User: What is the target, and where does the binder sit on it?

Model: The target is a bacterial 4-vinyl reductase (4VR) domain-containing protein, possibly just one domain of it. The site is mostly helical, with hydrophobic side chains flanked by charged ones, and the binder is a 73-residue helical minibinder. Every structure and binding effect here is computed, not measured.

User: The target sequence is: MDFGAVMERKRNIWSRKGDGTVKLSVEQLLEIAQFSFVRMDGAWFMALAGKLGKETAWEMDVDAWTRFSYVFGKKIKKDIIPDPVWPESFLEMLKIFSKVLKIEGREVIVEPDAITVRVTDCETQKAIAKAGIADCGIVTVQTYEGMIRGLFGKEMGVSVQHTKNLNQGDACCEVILSRKPR

The starting binder, our first baseline, is: SDFSKMSDKEAVEVAEDFLWILNEMEKKGIDVSFGKKLVTATKLMLDPDKREIFVKAWKEDPEGIGKFLEKFQ

Structure prediction before any mutation:
Amino acid sequence: MDFGAVMERKRNIWSRKGDGTVKLSVEQLLEIAQFSFVRMDGAWFMALAGKLGKETAWEMDVDAWTRFSYVFGKKIKKDIIPDPVWPESFLEMLKIFSKVLKIEGREVIVEPDAITVRVTDCETQKAIAKAGIADCGIVTVQTYEGMIRGLFGKEMGVSVQHTKNLNQGDACCEVILSRKPR
Amino acid sequence: SDFSKMSDKEAVEVAEDFLWILNEMEKKGIDVSFGKKLVTATKLMLDPDKREIFVKAWKEDPEGIGKFLEKFQ
């Protein structure tokens, strides 16, 4: 399904030049924002790749995701979970993050020494694969590290390992998070 | 979506559509500052007169790029 065509049709329903008002429910706004964010990420990457080449574009895209995830974690701390506790606060943040990015098929396994997160359907991964970049792992790890740093602080020691990768033919993306300071 | 087939004009249109959604979210009290910076950065990359200034700013002071982008909003 061409995501861009879907969003163009939805935008045409809710956006008009000279149209005074279109009332959007909170649910409608969320849906459009989710779809628009994925499309915007593609436009950002195209702008970079078309002008700077794929390797440089990937570097800048990783930087953008790292900054986004850190700001996201700080926002969660400020507005939702001001006194965060591991692992419960991380799990709540992850639920919110997944909703924002429309990540589906998430499985979370919580053990005393580790959290395993598996994702089977990720629109960001599909966009990265279409751009010809085979490794999503750095972005996934840095996204988790960024969120944890934002929520718990820069001194929080959590190991993040990307152990399975959809872009490399695995059935899911799998990340293992452990509280073992280095 | 196939990003390798998106023209500069189409990418600007996508960024403008995203900005429209961000403005609607802002009317409801949502902080959209990060999203607006992404729109601005994309537009700077697609503007031949400003692309080099943006890339130079990002390379020289990546921590300060957010404030740099605010100048163009």

Binder Gly66, in helix 4, has no steady target contact. Should Gly66→Ser go into affinity maturation?

Model: It is optional; predicted binding seems unaffected. Serine finds no lasting partner either, which probably explains the indifference, although binder Met6 loses its contact with target Met46. The baseline keeps glycine.

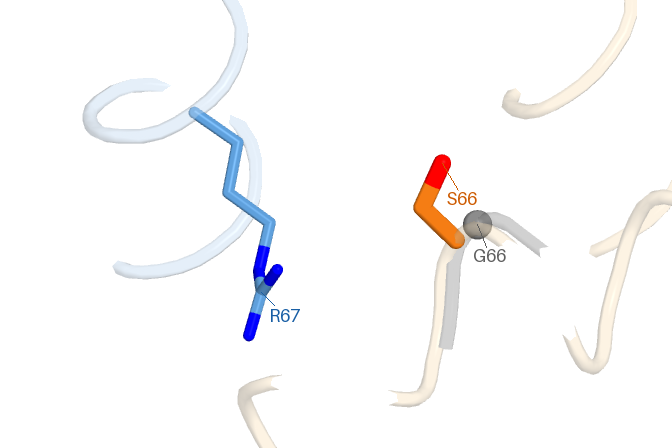
Gly66→Ser near target Arg67, with the old residue gray, the new one orange and the target blue. Each close-up shows one of several predicted models, with close polar atoms joined by dashes; only those that persist from model to model count as bonds in the text.

User: Binder Thr42, in helix 2, rests against target Met40 and Trp44. Classify the effect of Thr42→Ile on binding as increased, decreased or unchanged.

Model: Decreased, in the prediction, so threonine stays. The variant cannot be placed reliably on the target. Isoleucine replaces a hydroxyl with a larger hydrocarbon branch, and there may be too little room for it, however hydrophobic the neighbours are.

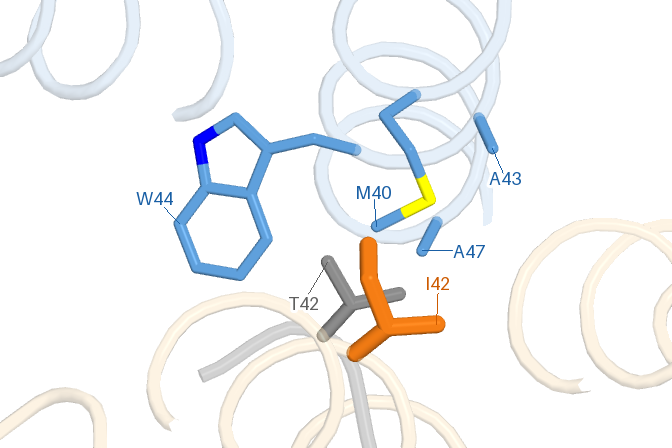
Thr42→Ile beside target Met40, Ala43, Trp44 and Ala47.

User: Binder loop residue Phe3 touches target Gly42 and Ala127, and binder Ala41, in helix 2, touches target Trp44. Up, down or flat: binding after Phe3→Tyr + Ala41→Glu?

Model: Down, as modelled, and neither is kept. No dependable bound structure emerges. A carboxylate against tryptophan could be costly to bury, as could tyrosine's hydroxyl, but this round cannot separate the two.

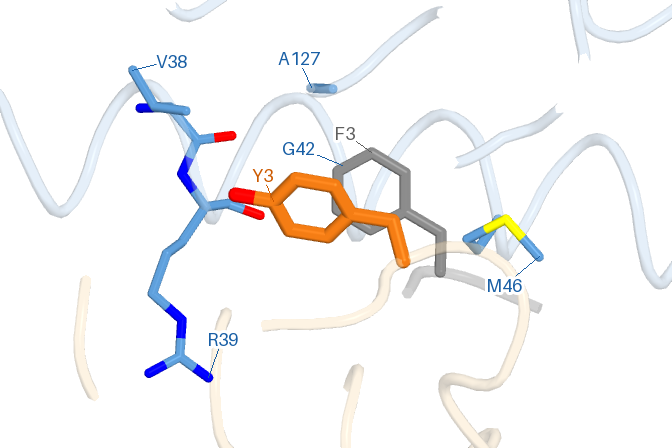
Phe3→Tyr near target Arg39, Gly42, Met46 and Ala127.

User: Binder Val14, in helix 1, lies against target Arg39, Met40 and Ala43. Does Val14→Tyr give the target a stronger partner than the baseline?

Model: No, a weaker one is predicted, and valine remains. The new contacts are uncertain, but a large phenol ring plausibly crowds a place where compact valine lets the helices sit close together.

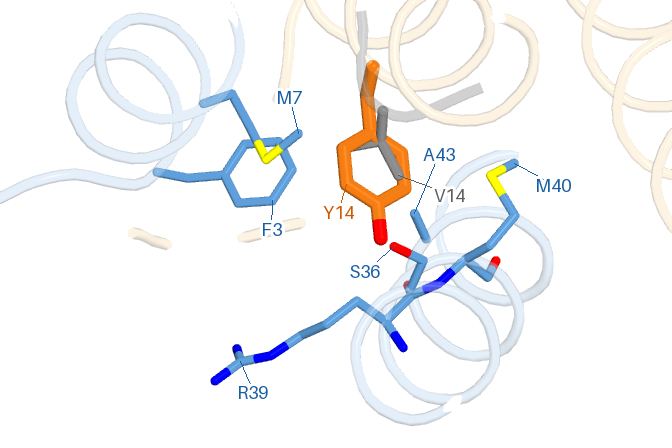
Val14→Tyr among target Ser36, Arg39, Met40 and Ala43.

User: Binder Ile21, also in helix 1, contacts target Leu29, Ile32 and Ala33. Is Ile21→Val expected to increase affinity?

Model: Yes, an increase is expected, and Val21 enters the baseline. It keeps target Ile32 and Ala33 but gives up Leu29. Elsewhere, binder Trp20 gains target Met7, while binder Met6 loses target Met46. Removing one carbon may let the helix settle more comfortably while retaining a branched hydrophobic contact.

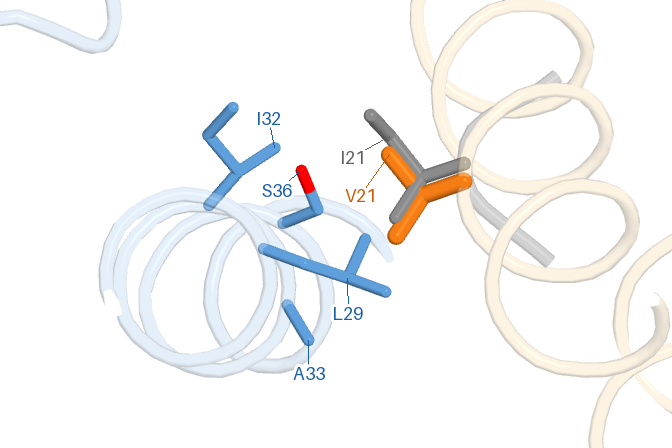
Ile21→Val facing target Leu29, Ile32, Ala33 and Ser36.

User: Binder Val21 now sits on target Ile32 and Ala33. Should Val21→Ala go into affinity maturation?

Model: No; it seems to undermine predicted binding severely, so Val21 stays. The model finds no convincing arrangement of the complex. Together with the previous round, this suggests a preferred size: isoleucine is a little too large, while alanine leaves too much space unfilled.

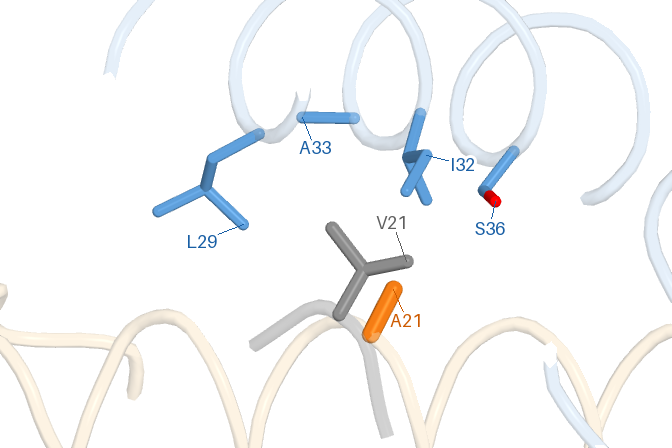
Val21→Ala facing target Leu29, Ile32, Ala33 and Ser36.

User: Binder loop residue Met6 contacts target Ala43, and binder Glu24, in helix 1, grazes target Leu29. Is binding increased, decreased or unchanged by Met6→Phe + Glu24→Val?

Model: Greatly decreased, by the computation, and the pair is dropped. The binder's position becomes uncertain. A rigid ring may fit poorly where flexible methionine lay, and valine is less suited to a helix than glutamate, but either substitution or both could be responsible.

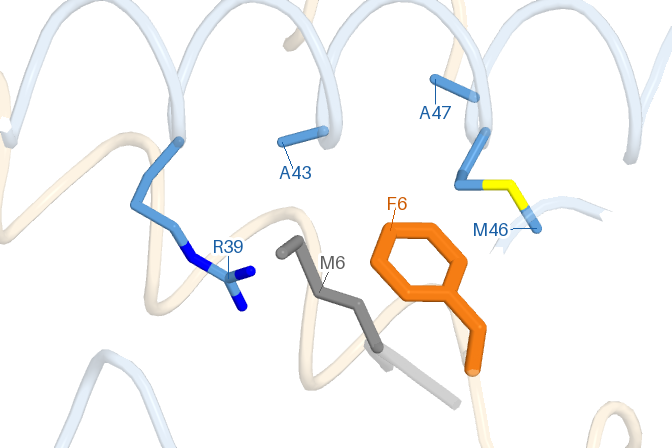
Met6→Phe near target Arg39, Ala43, Met46 and Ala47.

User: Binder Ala11, in helix 1, only just reaches target Ala43. Up, down or flat after Ala11→Arg?

Model: Predicted binding goes sharply down, leaving the baseline as it is. There is no trustworthy structure to inspect. Arginine probably brings a long, charged side chain against a nonpolar patch that cannot compensate it for the water it loses.

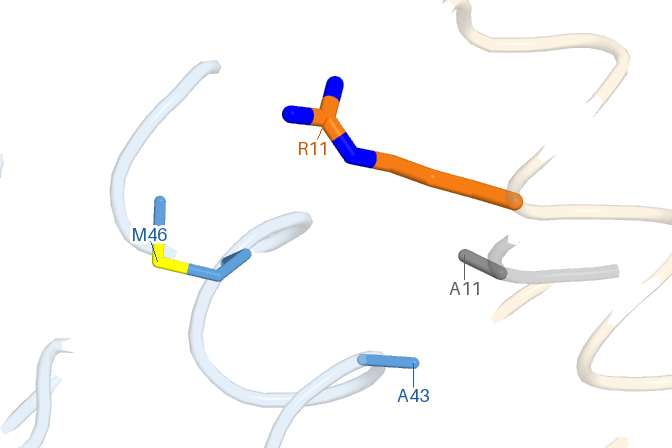
Ala11→Arg beside target Ala43 and Met46.

User: Binder Glu24 makes only glancing contact with target Leu29. Would Glu24→Arg make the binder a stronger partner?

Model: No, a weaker one in the model, so Glu24 is retained. Arginine forms a hydrogen bond to the backbone of target Val22, but binder Trp20 loses target Met7 and binder Val21 loses target Ile32. The new bond apparently fails to repay the lost hydrophobic packing.

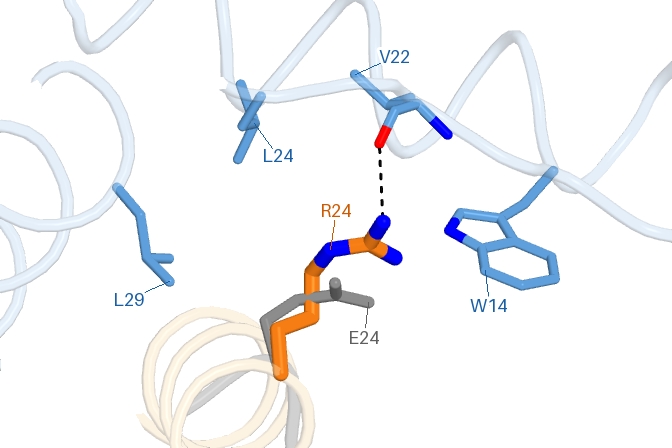
Glu24→Arg near target Trp14, Val22, Leu24 and Leu29.

User: Binder Phe3 lies on target Gly42 and Ala127, and binder Phe34, in helix 2, on target Arg67 and Phe68. Is Phe3→Ala + Phe34→His expected to raise affinity?

Model: No; a large decrease is expected, and both phenylalanines stay. The variant has no well-defined placement. Removing one ring and making the other smaller and more polar could loosen two separate hydrophobic contacts, though the share of each is unknown.

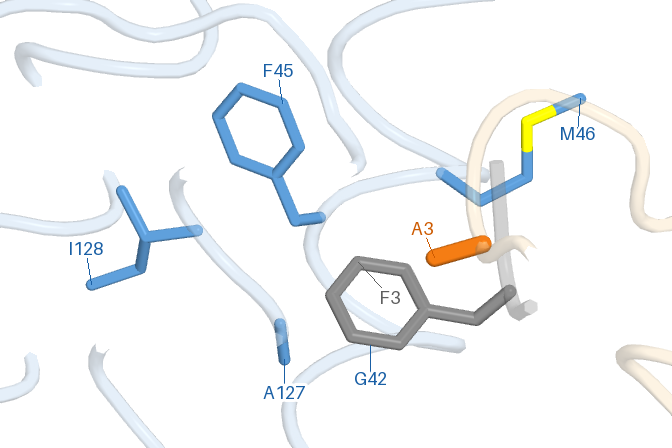
Phe3→Ala near target Gly42, Phe45, Met46, Ala127 and Ile128.

User: Binder Ala11 still just brushes target Ala43. Does Ala11→Leu belong in affinity maturation?

Model: Yes; it seems to boost computed binding, and Leu11 joins the baseline. Leucine settles against target Ala43 and Met46. Binder Trp58 also gains target Trp44, while binder Met6, Trp20 and Phe54 lose target Ala43, Val22 and Met60, respectively. The contrast with arginine suggests that this patch has spare room, but for a nonpolar occupant.

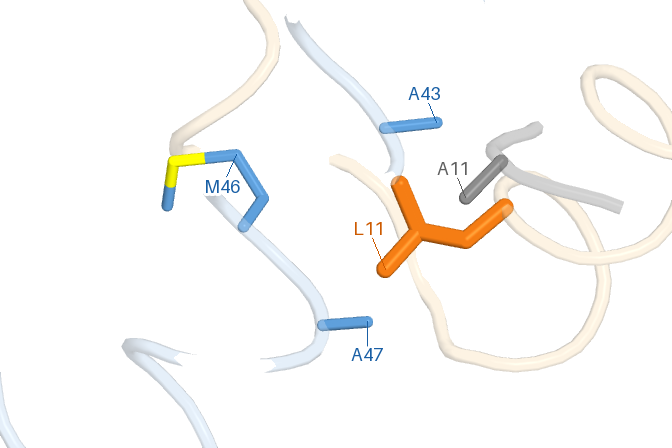
Ala11→Leu beside target Ala43, Met46 and Ala47.

User: Binder Thr42 touches target Met40 and Trp44. Classify binding after Thr42→Phe: increased, decreased or unchanged?

Model: Greatly decreased, according to the prediction, so Thr42 remains. The ring reaches target Met40, Ala43, Trp44 and Ala47, and its neighbours rearrange. Binder Leu38 loses target Met40, binder Leu11 trades target Met46 for Ala47, and binder Val14 trades target Arg39 for the target's Phe3 and Met40. As with isoleucine, excess bulk is the likely problem: a side chain can touch more while disturbing the fit around it.

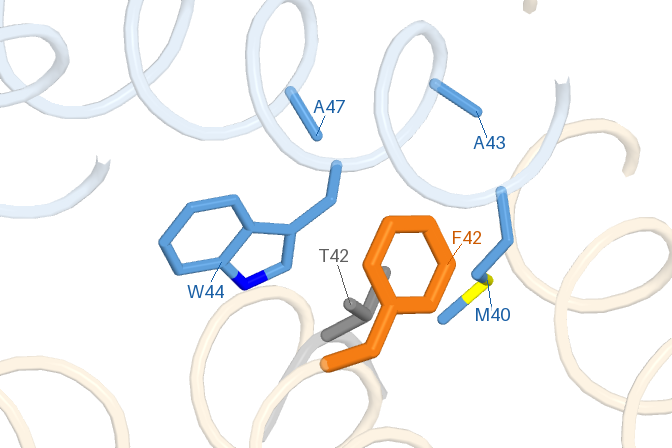
Thr42→Phe beside target Met40, Ala43, Trp44 and Ala47.

User: Binder Phe3 now contacts target Arg39, Gly42 and Met46. Binder Arg51, in helix 3, lies against target Lys51, another positive charge. Up, down or flat after Phe3→His + Arg51→Ile?

Model: Far down, as predicted, and neither is carried forward. The contacts cannot be assigned with confidence. Any relief from charge repulsion may be outweighed by losing phenylalanine's hydrophobic surface or arginine's long reach, but the pair does not reveal which.

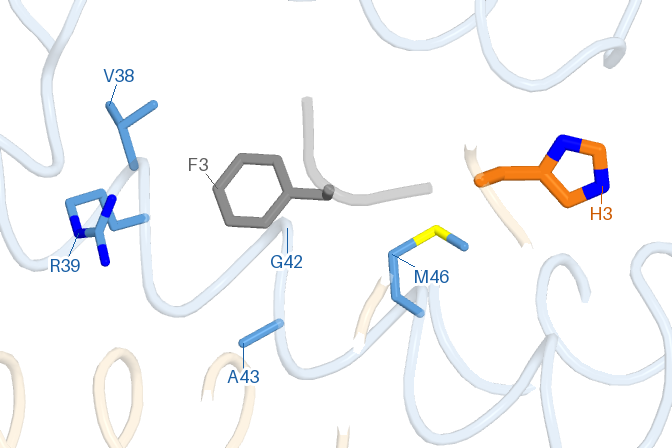
Phe3→His, overlaid on the earlier design's pose, near target Arg39, Gly42 and Met46.

User: Binder Ala15, in helix 1, sits against target Met40. Does Ala15→Thr give the target a stronger partner?

Model: No, a much weaker one is predicted, and alanine stays. Threonine still touches target Met40, and binder Leu11 and Met45 both gain target Ala47, so the contacts do not explain the drop. A buried hydroxyl or threonine's poorer fit to a helix might contribute.

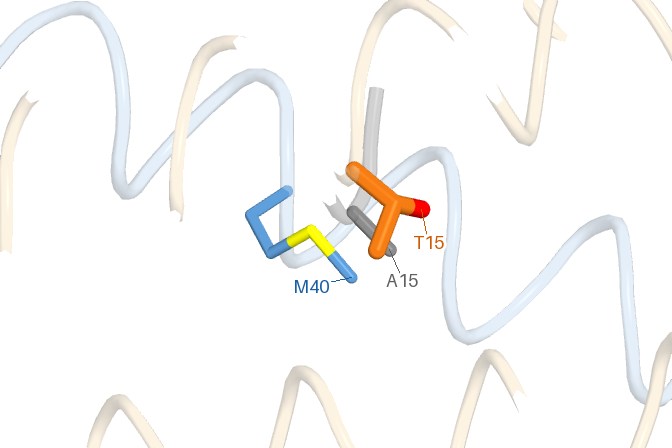
Ala15→Thr against target Met40.

User: Binder Lys28, in helix 1, touches target Leu29, and binder Met45, in helix 2, touches target Leu48, Lys51 and Leu52. Is Lys28→Tyr + Met45→Ile expected to increase affinity?

Model: Yes, an increase is expected, and both enter the baseline. Tyr28 lies against target Leu29 and hydrogen-bonds to the backbone of target Leu24, as lysine does in the starting design. Ile45 contacts target Ala47, Leu48 and Lys51. Binder Phe3, Leu11 and Arg51 gain target Ala131, Ala47 and Leu52, respectively. Less flexible side chains may suit both hydrophobic surfaces, but neither substitution can be credited alone.

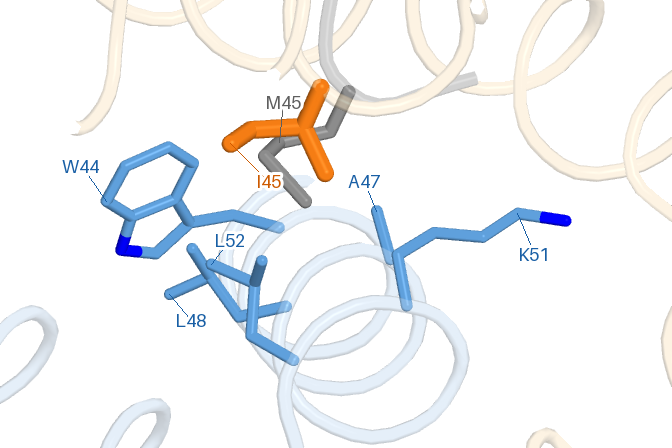
Met45→Ile among target Trp44, Ala47, Leu48, Lys51 and Leu52.

User: Which design is best overall?

Model: The one carrying Ala11→Leu + Ile21→Val + Lys28→Tyr + Met45→Ile. It is predicted to bind far better than the start, with a confidently modelled interface. Its sequence is: SDFSKMSDKELVEVAEDFLWVLNEMEKYGIDVSFGKKLVTATKLILDPDKREIFVKAWKEDPEGIGKFLEKFQ

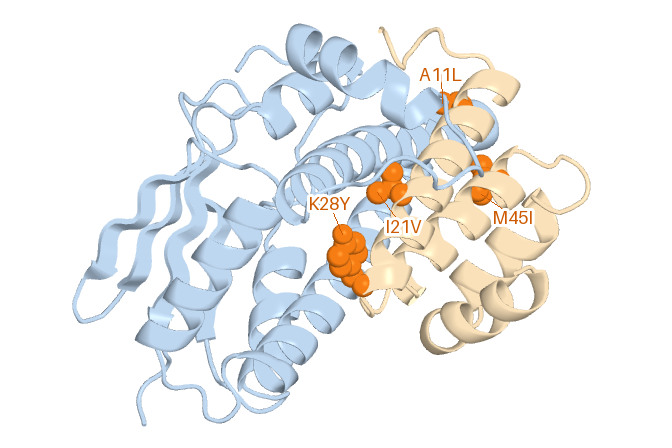
The final complex, with the target pale blue, the binder pale orange and the substituted side chains as orange spheres.

User: What does this target want from a binder?

Model: The predictions favor a closely fitted hydrophobic face. Binder Phe18 and Leu38 cover target Met40, while binder Leu38, Phe54 and Trp58 gather around target Trp44. Polar contacts flank them: binder Asp8 and Asp17 form salt bridges with target Lys51 and Arg39, and binder Trp58 and the Pro62 backbone hydrogen-bond to target Asp63 and Arg67. These roles come from the modelled structure alone, since no round varies those positions.

On the binder, the predictions favor a medium-sized nonpolar side chain, leucine, at 11, and compact valine at 21, along with Tyr28 and Ile45 as a pair. They favor keeping Val14, Ala15 and Thr42 small where they meet target Met40. Phe3 and Phe34 seem worth retaining, though that evidence comes only from paired substitutions.

They disfavor arginine at binder positions 11 and 24, trimming 21 to alanine, and added bulk at 14, 15 or 42, even when it creates new contacts.